# Antibody swaps against a pyridoxamine 5'-phosphate oxidase domain protein

The target is the pyridoxamine 5'-phosphate oxidase N-terminal domain-containing protein from a Dehalococcoidia bacterium.

Target sequence: MITASLAKFLTDFHKGVLSTRRKNGGSQLSIVTVGLVDDEICFSITERRSKFYNLMRDPICSLLVSQDDWWGYIVVEGEASLQGSFNTDPETLRNLHRTVYRETAGKDHPDWGEFDQAMIDDQRVVVSIEPETVYGTALN

Starting Fv, with VH and VL each numbered sequentially: VH: EVQLQQSGAELVKAGASVKLSCPASGLRSSLDYSHWVKQRPEQGLEWIGRIFPLFGDTKFDPKFQGKATITADTSSNTAYLQLSSLTSEDTAVYYCARSRQMSRDYWGQGTTLTVSS VL: DIQMTQSSSSFSVSLGDRVTITCKATEDYPYLRAWYQQKPGSAPRLLISGASRLRTGVPSRFSGSGSGKDYTLSITSLQTEDVATYYCQQAALDQITFGGGTKLEIK

Modelled complex:
Amino acid sequence: MITASLAKFLTDFHKGVLSTRRKNGGSQLSIVTVGLVDDEICFSITERRSKFYNLMRDPICSLLVSQDDWWGYIVVEGEASLQGSFNTDPETLRNLHRTVYRETAGKDHPDWGEFDQAMIDDQRVVVSIEPETVYGTALN
Amino acid sequence: EVQLQQSGAELVKAGASVKLSCPASGLRSSLDYSHWVKQRPEQGLEWIGRIFPLFGDTKFDPKFQGKATITADTSSNTAYLQLSSLTSEDTAVYYCARSRQMSRDYWGQGTTLTVSS
Amino acid sequence: DIQMTQSSSSFSVSLGDRVTITCKATEDYPYLRAWYQQKPGSAPRLLISGASRLRTGVPSRFSGSGSGKDYTLSITSLQTEDVATYYCQQAALDQITFGGGTKLEIK
Repeated sequence: MITASLAKFLTDFHKGVLSTRRKNGGSQLSIVTVGLVDDEICFSITERRSKFYNLMRDPICSLLVSQDDWWGYIVVEGEASLQGSFNTDPETLRNLHRTVYRETAGKDHPDWGEFDQAMIDDQRVVVSIEPETVYGTALN
Repeated sequence: EVQLQQSGAELVKAGASVKLSCPASGLRSSLDYSHWVKQRPEQGLEWIGRIFPLFGDTKFDPKFQGKATITADTSSNTAYLQLSSLTSEDTAVYYCARSRQMSRDYWGQGTTLTVSS
Repeated sequence: DIQMTQSSSSFSVSLGDRVTITCKATEDYPYLRAWYQQKPGSAPRLLISGASRLRTGVPSRFSGSGSGKDYTLSITSLQTEDVATYYCQQAALDQITFGGGTKLEIK
């Protein structure tokens, strides 16, 4: 369960840096746009990116979300869950992508039909992180 | 820590219905799949179906279409399995399980259902 | 239509043996494989997920391998507490499919 201060931070700030573990043990960093769904931090990635394969092999990851000026930030460490066409039926996946979009953008998409087709065409995957460890300068 | 404490054993007459419950503690996300699994005496594991609590959508093994109904109450963090038109073939242990796809898989202790004539 | 076939329903084994249990799926969903151990009167216990990732608290003598449609659970130096029934599992398309189970029995 996340704290009220973490939930408020994630309502305001959505740009994050995701760290995943490469096969050789090194870190891979990438930018993600995050939203809060229930008590989980969610974002979408494509199936063809290295972060997808890193998380499929080792779901332990770290996520930094920052204020726009980079002076305040939070870091979440936890275990990722992945839902895509390979393991999630189309109706559930469609609804989940729409939910994540609403939480990342703060609004409905102007054309859900176009959005749904783009998620399919791009082979988008929903990543959900349940926070296990949280720290950072913006929690006080 | 995480516990799935299933409802107690049931003895039910053939033709009736039963509803089994699986409250969870230590897990609070509606993004966890809740699964139900049947195991008849001296037999293997049979997946019945699952629910995704955030949306309430379900999926079932074709064998259990029309036999089983799965629901969830996110406020109480509880999943339910309802079995209808009970026969002796429904006598089994029923397990619930929570899964986050590849990483976390928690099982309840099982509920024994006995269907009498 | 997803099916999981385990090669044997039972093995007669001796303490200290290396035991290998093989499972074959009809579909290739490589990242969603699991192995479970079940003792009489108890719920199944997850041993290995993600084809080869050993779960916390599981002895290192257990290992998983394989990809595509073929998967193997190996136990090196079998112990008395390892006598149980083992199930392979595939979780794909929001479904779980179990193998028929392989029971280990002491000679």

All structures and outcomes here are model predictions, untested by experiment.

## VH R100L

Problem: Is this variant a worse binder than the starting design, our initial reference?

Solution: Yes, it is predicted to bind far worse. VH Arg100, in CDR-H3, forms a salt bridge with target Glu40 and rests against Ser81. With leucine, the antibody cannot be placed reliably, perhaps because this polar patch needs a polar partner. Arginine stays.

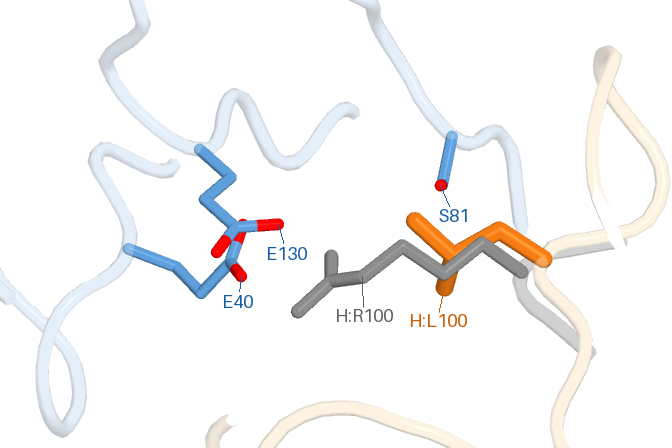
VH R100L overlaid on the earlier pose, with the old side chain gray, the new orange, and target Glu40, Ser81 and Glu130 blue. In every panel, a dashed line is a polar contact in that particular model; a bond that most other predictions lack is treated as absent in the text.

## VH D57T

Problem: In which direction does this swap push binding?

Solution: Upward, by prediction. VH Asp57, in CDR-H2, sits near target Asp89, another negative charge. Neutral threonine probably relieves that repulsion while keeping the hydrogen bond to target Thr92 and adding contact with Glu91. This variant becomes the reference.

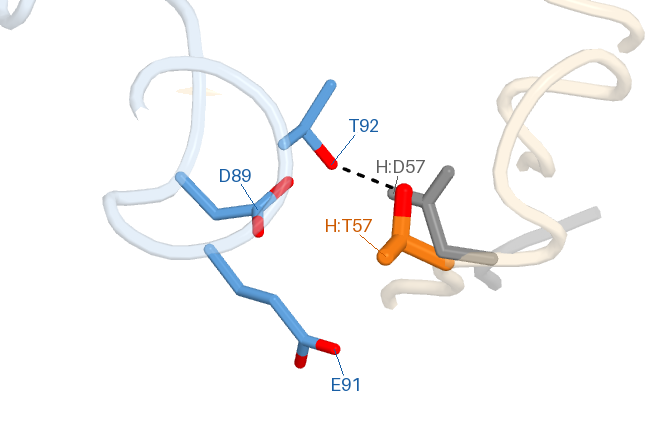
VH D57T beside target Asp89, Glu91 and Thr92.

## VH Q101P

Problem: Tighter or looser binding after this swap?

Solution: Tighter, as modelled. VH Gln101, in CDR-H3, lies against target Asn87; proline instead makes a backbone hydrogen bond to Ser81. VH Tyr33 now reaches target Gln83 and VL Leu32 meets target Phe86, though some other contacts fade. Proline may stiffen the loop in a useful shape. This variant becomes the reference.

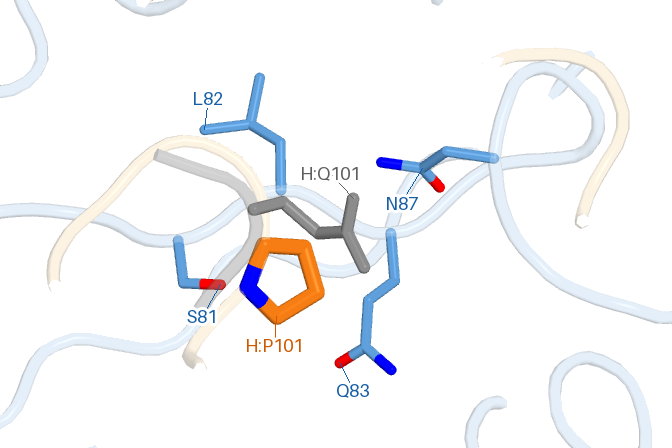
VH Q101P beside target Ser81, Leu82, Gln83 and Asn87.

## VH S30T

Problem: Does this swap sacrifice binding strength?

Solution: No, predicted strength is preserved. Both residues at this CDR-H1 position hydrogen-bond to target Asp38 through backbone and hydroxyl. Threonine's extra packing brings no evident benefit, so serine stays.

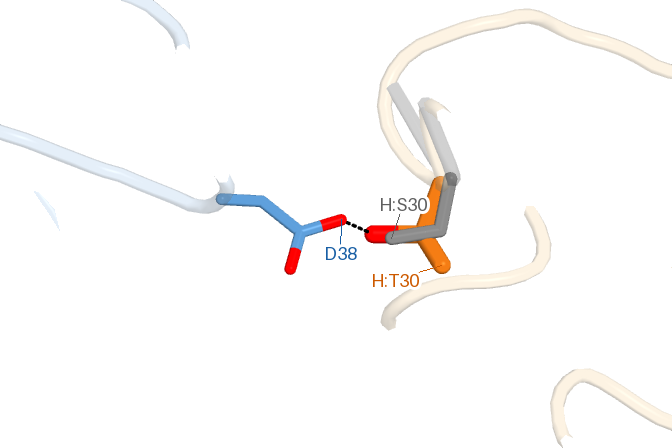
VH S30T beside target Asp38.

## VL Y31F

Problem: Does this variant bind worse than the reference?

Solution: Yes, computed binding is worse. Either ring at this CDR-L1 position touches target Met56, so the local contact offers no explanation. Contacts shift elsewhere, with VH Tyr33 releasing target Gln83 and VL Leu32 leaving target Phe86. The reference stands.

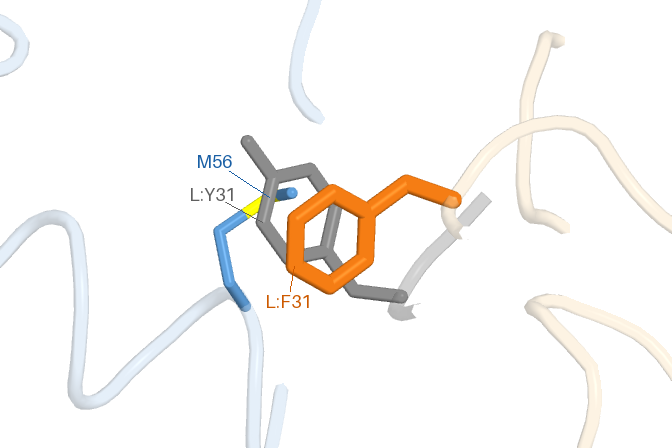
VL Y31F beside target Met56.

## VH D32Y and VL Y31F

Problem: In which direction does this pair push binding?

Solution: Upward, in the prediction. VH Asp32, in CDR-H1, has no stable partner, whereas tyrosine lies against target Glu130 and hydrogen-bonds to it. VL Phe31 touches target Arg57 as well as Met56, and VH Arg104 gains salt bridges to target Glu79 and Glu132.

Since VL Y31F alone does worse, the gain likely depends on VH D32Y, which removes a negative charge near an acidic surface. Both swaps enter the reference.

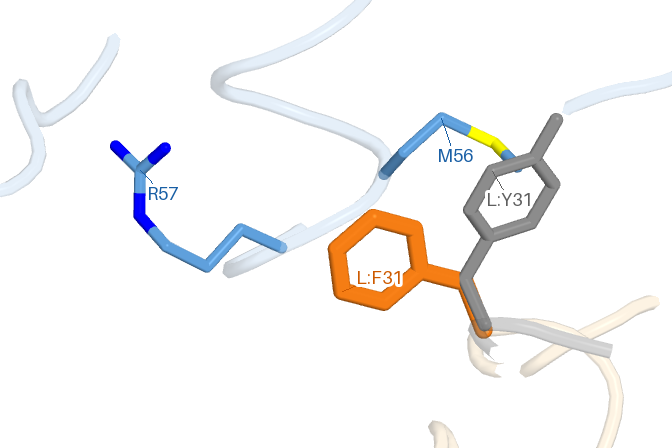
VL Y31F beside target Met56 and Arg57.

## VH M102I

Problem: Tighter or looser with isoleucine?

Solution: Neither, really, as modelled. Both hydrophobic side chains reach from CDR-H3 to target Met56, suggesting that this contact tolerates branching. Methionine stays.

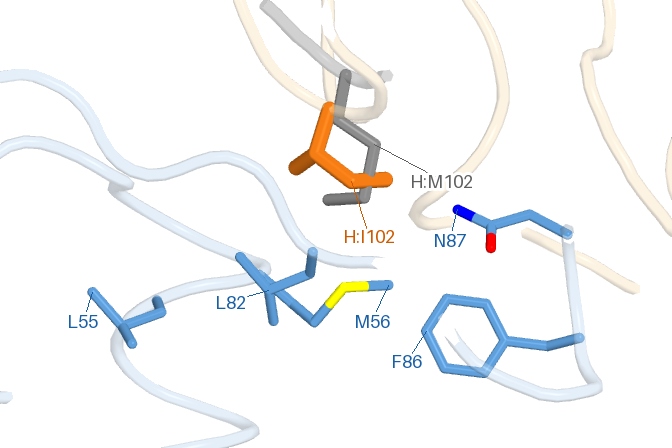
VH M102I near target Met56, Leu82 and Phe86.

## VH R100H

Problem: Does histidine here sacrifice binding strength?

Solution: No, computed strength is preserved. VH Arg100 now forms salt bridges with target Glu40 and Glu130 and hydrogen-bonds to the target backbone. Histidine gives these up but hydrogen-bonds to Glu40 and still touches Ser81. Given leucine's result in the starting design, hydrogen bonding may matter more than charge. Arginine stays.

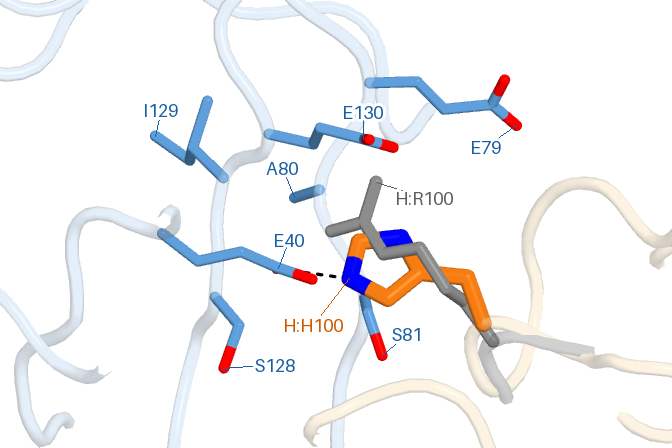
VH R100H near target Glu40, Glu79, Ser81, Ser128 and Glu130.

## VH T57G and VL F31K

Problem: Is this variant a worse binder than the reference?

Solution: Yes, it is expected to bind worse. VH Gly57 has no side chain to reach target Glu91 or Thr92. VL Lys31 keeps target Met56 but loses Arg57, whose positive charge may repel it. Either swap could be responsible, and neither is kept.

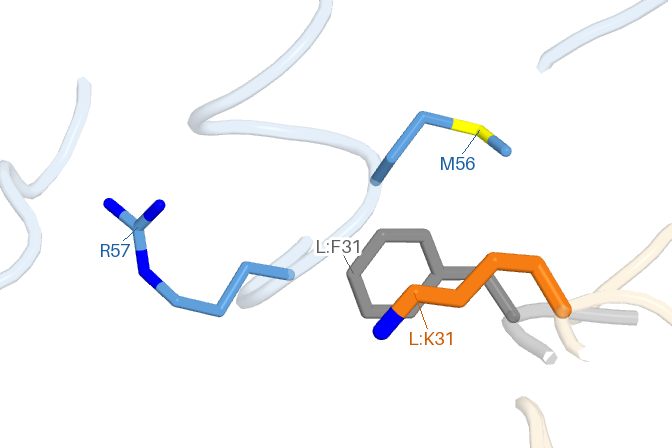
VL F31K beside target Met56 and Arg57.

## VL L93M

Problem: Which way does this swap push binding?

Solution: Nowhere; predicted binding stays put. VL Leu93, in CDR-L3, leans on target Phe86 and forms backbone hydrogen bonds with Phe86 and Thr88. Methionine loses the packing but extends the backbone pairing to Asn87. Leucine stays.

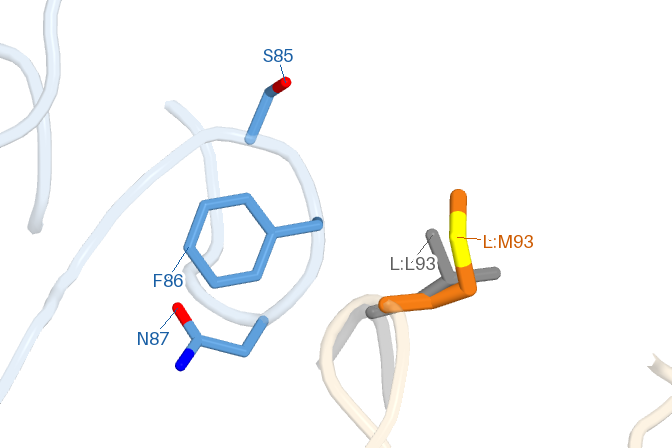
VL L93M beside target Ser85, Phe86 and Asn87.

## VL A92V

Problem: Tighter or looser with valine?

Solution: Neither, by prediction. VL Ala92, in CDR-L3, only grazes target Phe86 and Asn87, and the larger valine merely brushes Phe86. Alanine stays.

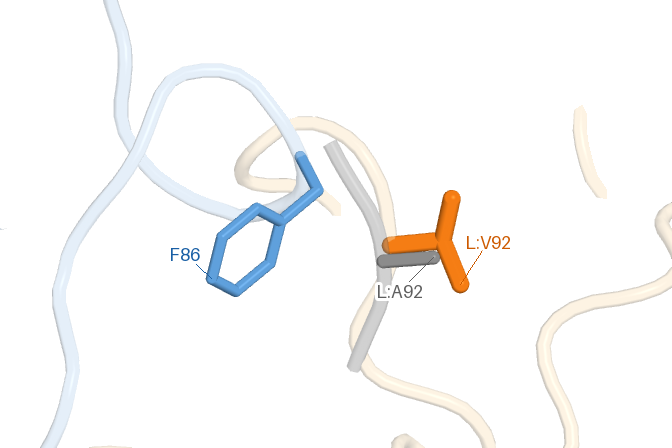
VL A92V near target Phe86.

## VH Y33R

Problem: Does this swap cost binding strength?

Solution: No, modelled strength holds. In CDR-H1, arginine keeps tyrosine's hydrogen bond to target Gln83 and adds bonds to Thr88 and the Asn87 backbone. Meanwhile VH Arg50 and VL Leu93 lose bonds to that same loop, possibly cancelling the gain. Tyrosine stays.

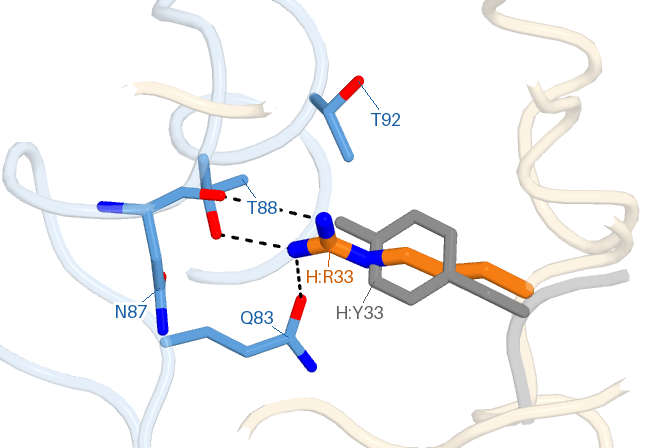
VH Y33R beside target Gln83, Asn87, Thr88 and Thr92.

## VL L93Q

Problem: Does this variant bind worse than the reference?

Solution: No, it is predicted to bind about the same. Glutamine keeps the backbone bond to target Phe86 but loses leucine's packing there and its bond to Thr88, so those contacts seem dispensable. Leucine stays.

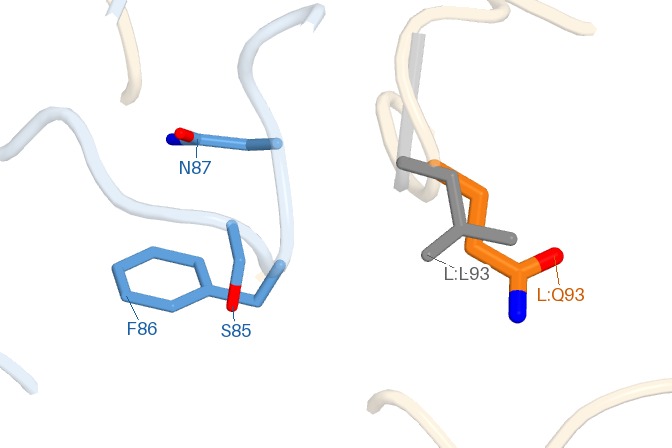
VL L93Q beside target Ser85, Phe86 and Asn87.

## VH M102V and VH R104Y

Problem: In which direction do these swaps push binding?

Solution: Downward, as computed. The shorter VH Val102 loses target Met56, and uncharged VH Tyr104 gives up the salt bridges to target Glu79 and Glu132. Neighbouring CDR-H3 residues lose hydrogen bonds too. The swaps' effects cannot be separated, and neither is kept.

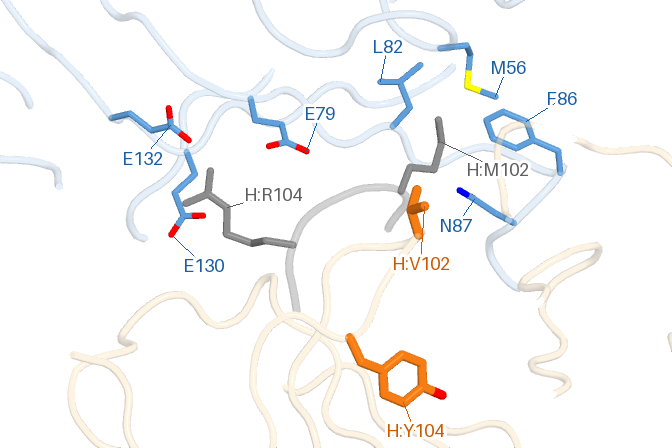
VH M102V and VH R104Y near target Met56, Glu79, Glu130 and Glu132.

## VH Y32H and VH R50S

Problem: Tighter or looser after this pair?

Solution: Neither, really, in the model. VH His32 only skims target Glu40 and Glu130, and VH Ser50, in CDR-H2, loses arginine's bond to the target Asn87 backbone. Removing VH Asp32 may therefore matter more than tyrosine's particular contacts. The reference stands.

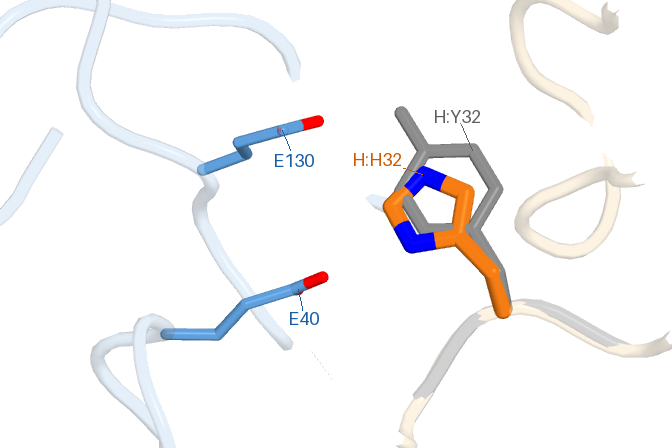
VH Y32H near target Glu40 and Glu130.

## What this target wants

The best design carries VH D32Y, D57T and Q101P with VL Y31F, and is predicted to bind far better than the start.

Final sequences: VH: EVQLQQSGAELVKAGASVKLSCPASGLRSSLYYSHWVKQRPEQGLEWIGRIFPLFGTTKFDPKFQGKATITADTSSNTAYLQLSSLTSEDTAVYYCARSRPMSRDYWGQGTTLTVSS VL: DIQMTQSSSSFSVSLGDRVTITCKATEDYPFLRAWYQQKPGSAPRLLISGASRLRTGVPSRFSGSGSGKDYTLSITSLQTEDVATYYCQQAALDQITFGGGTKLEIK

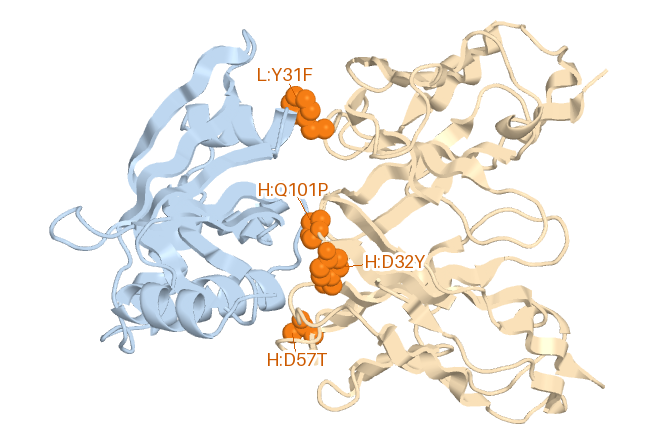
The final complex, with the target pale blue, the binder pale orange and changed side chains as orange spheres.

The predictions favor polar or positive partners for the target's acidic strands: arginine or histidine at VH 100, and tyrosine or histidine rather than aspartate at VH 32. They also favor threonine at VH 57, facing target Thr92, and proline at VH 101.

Around target Met56, they support an aromatic ring at VL 31, with phenylalanine favored only alongside the VH 32 change. Methionine or isoleucine suits VH 102, together with VH Arg104 for the target's glutamates. VH 30, VH 33, VL 92 and VL 93 tolerate the alternatives tried.

The predictions argue against leucine at VH 100, negative charge near target Asp89, and paired swaps that strip contacts from VH 57 and VL 31 or from VH 102 and VH 104.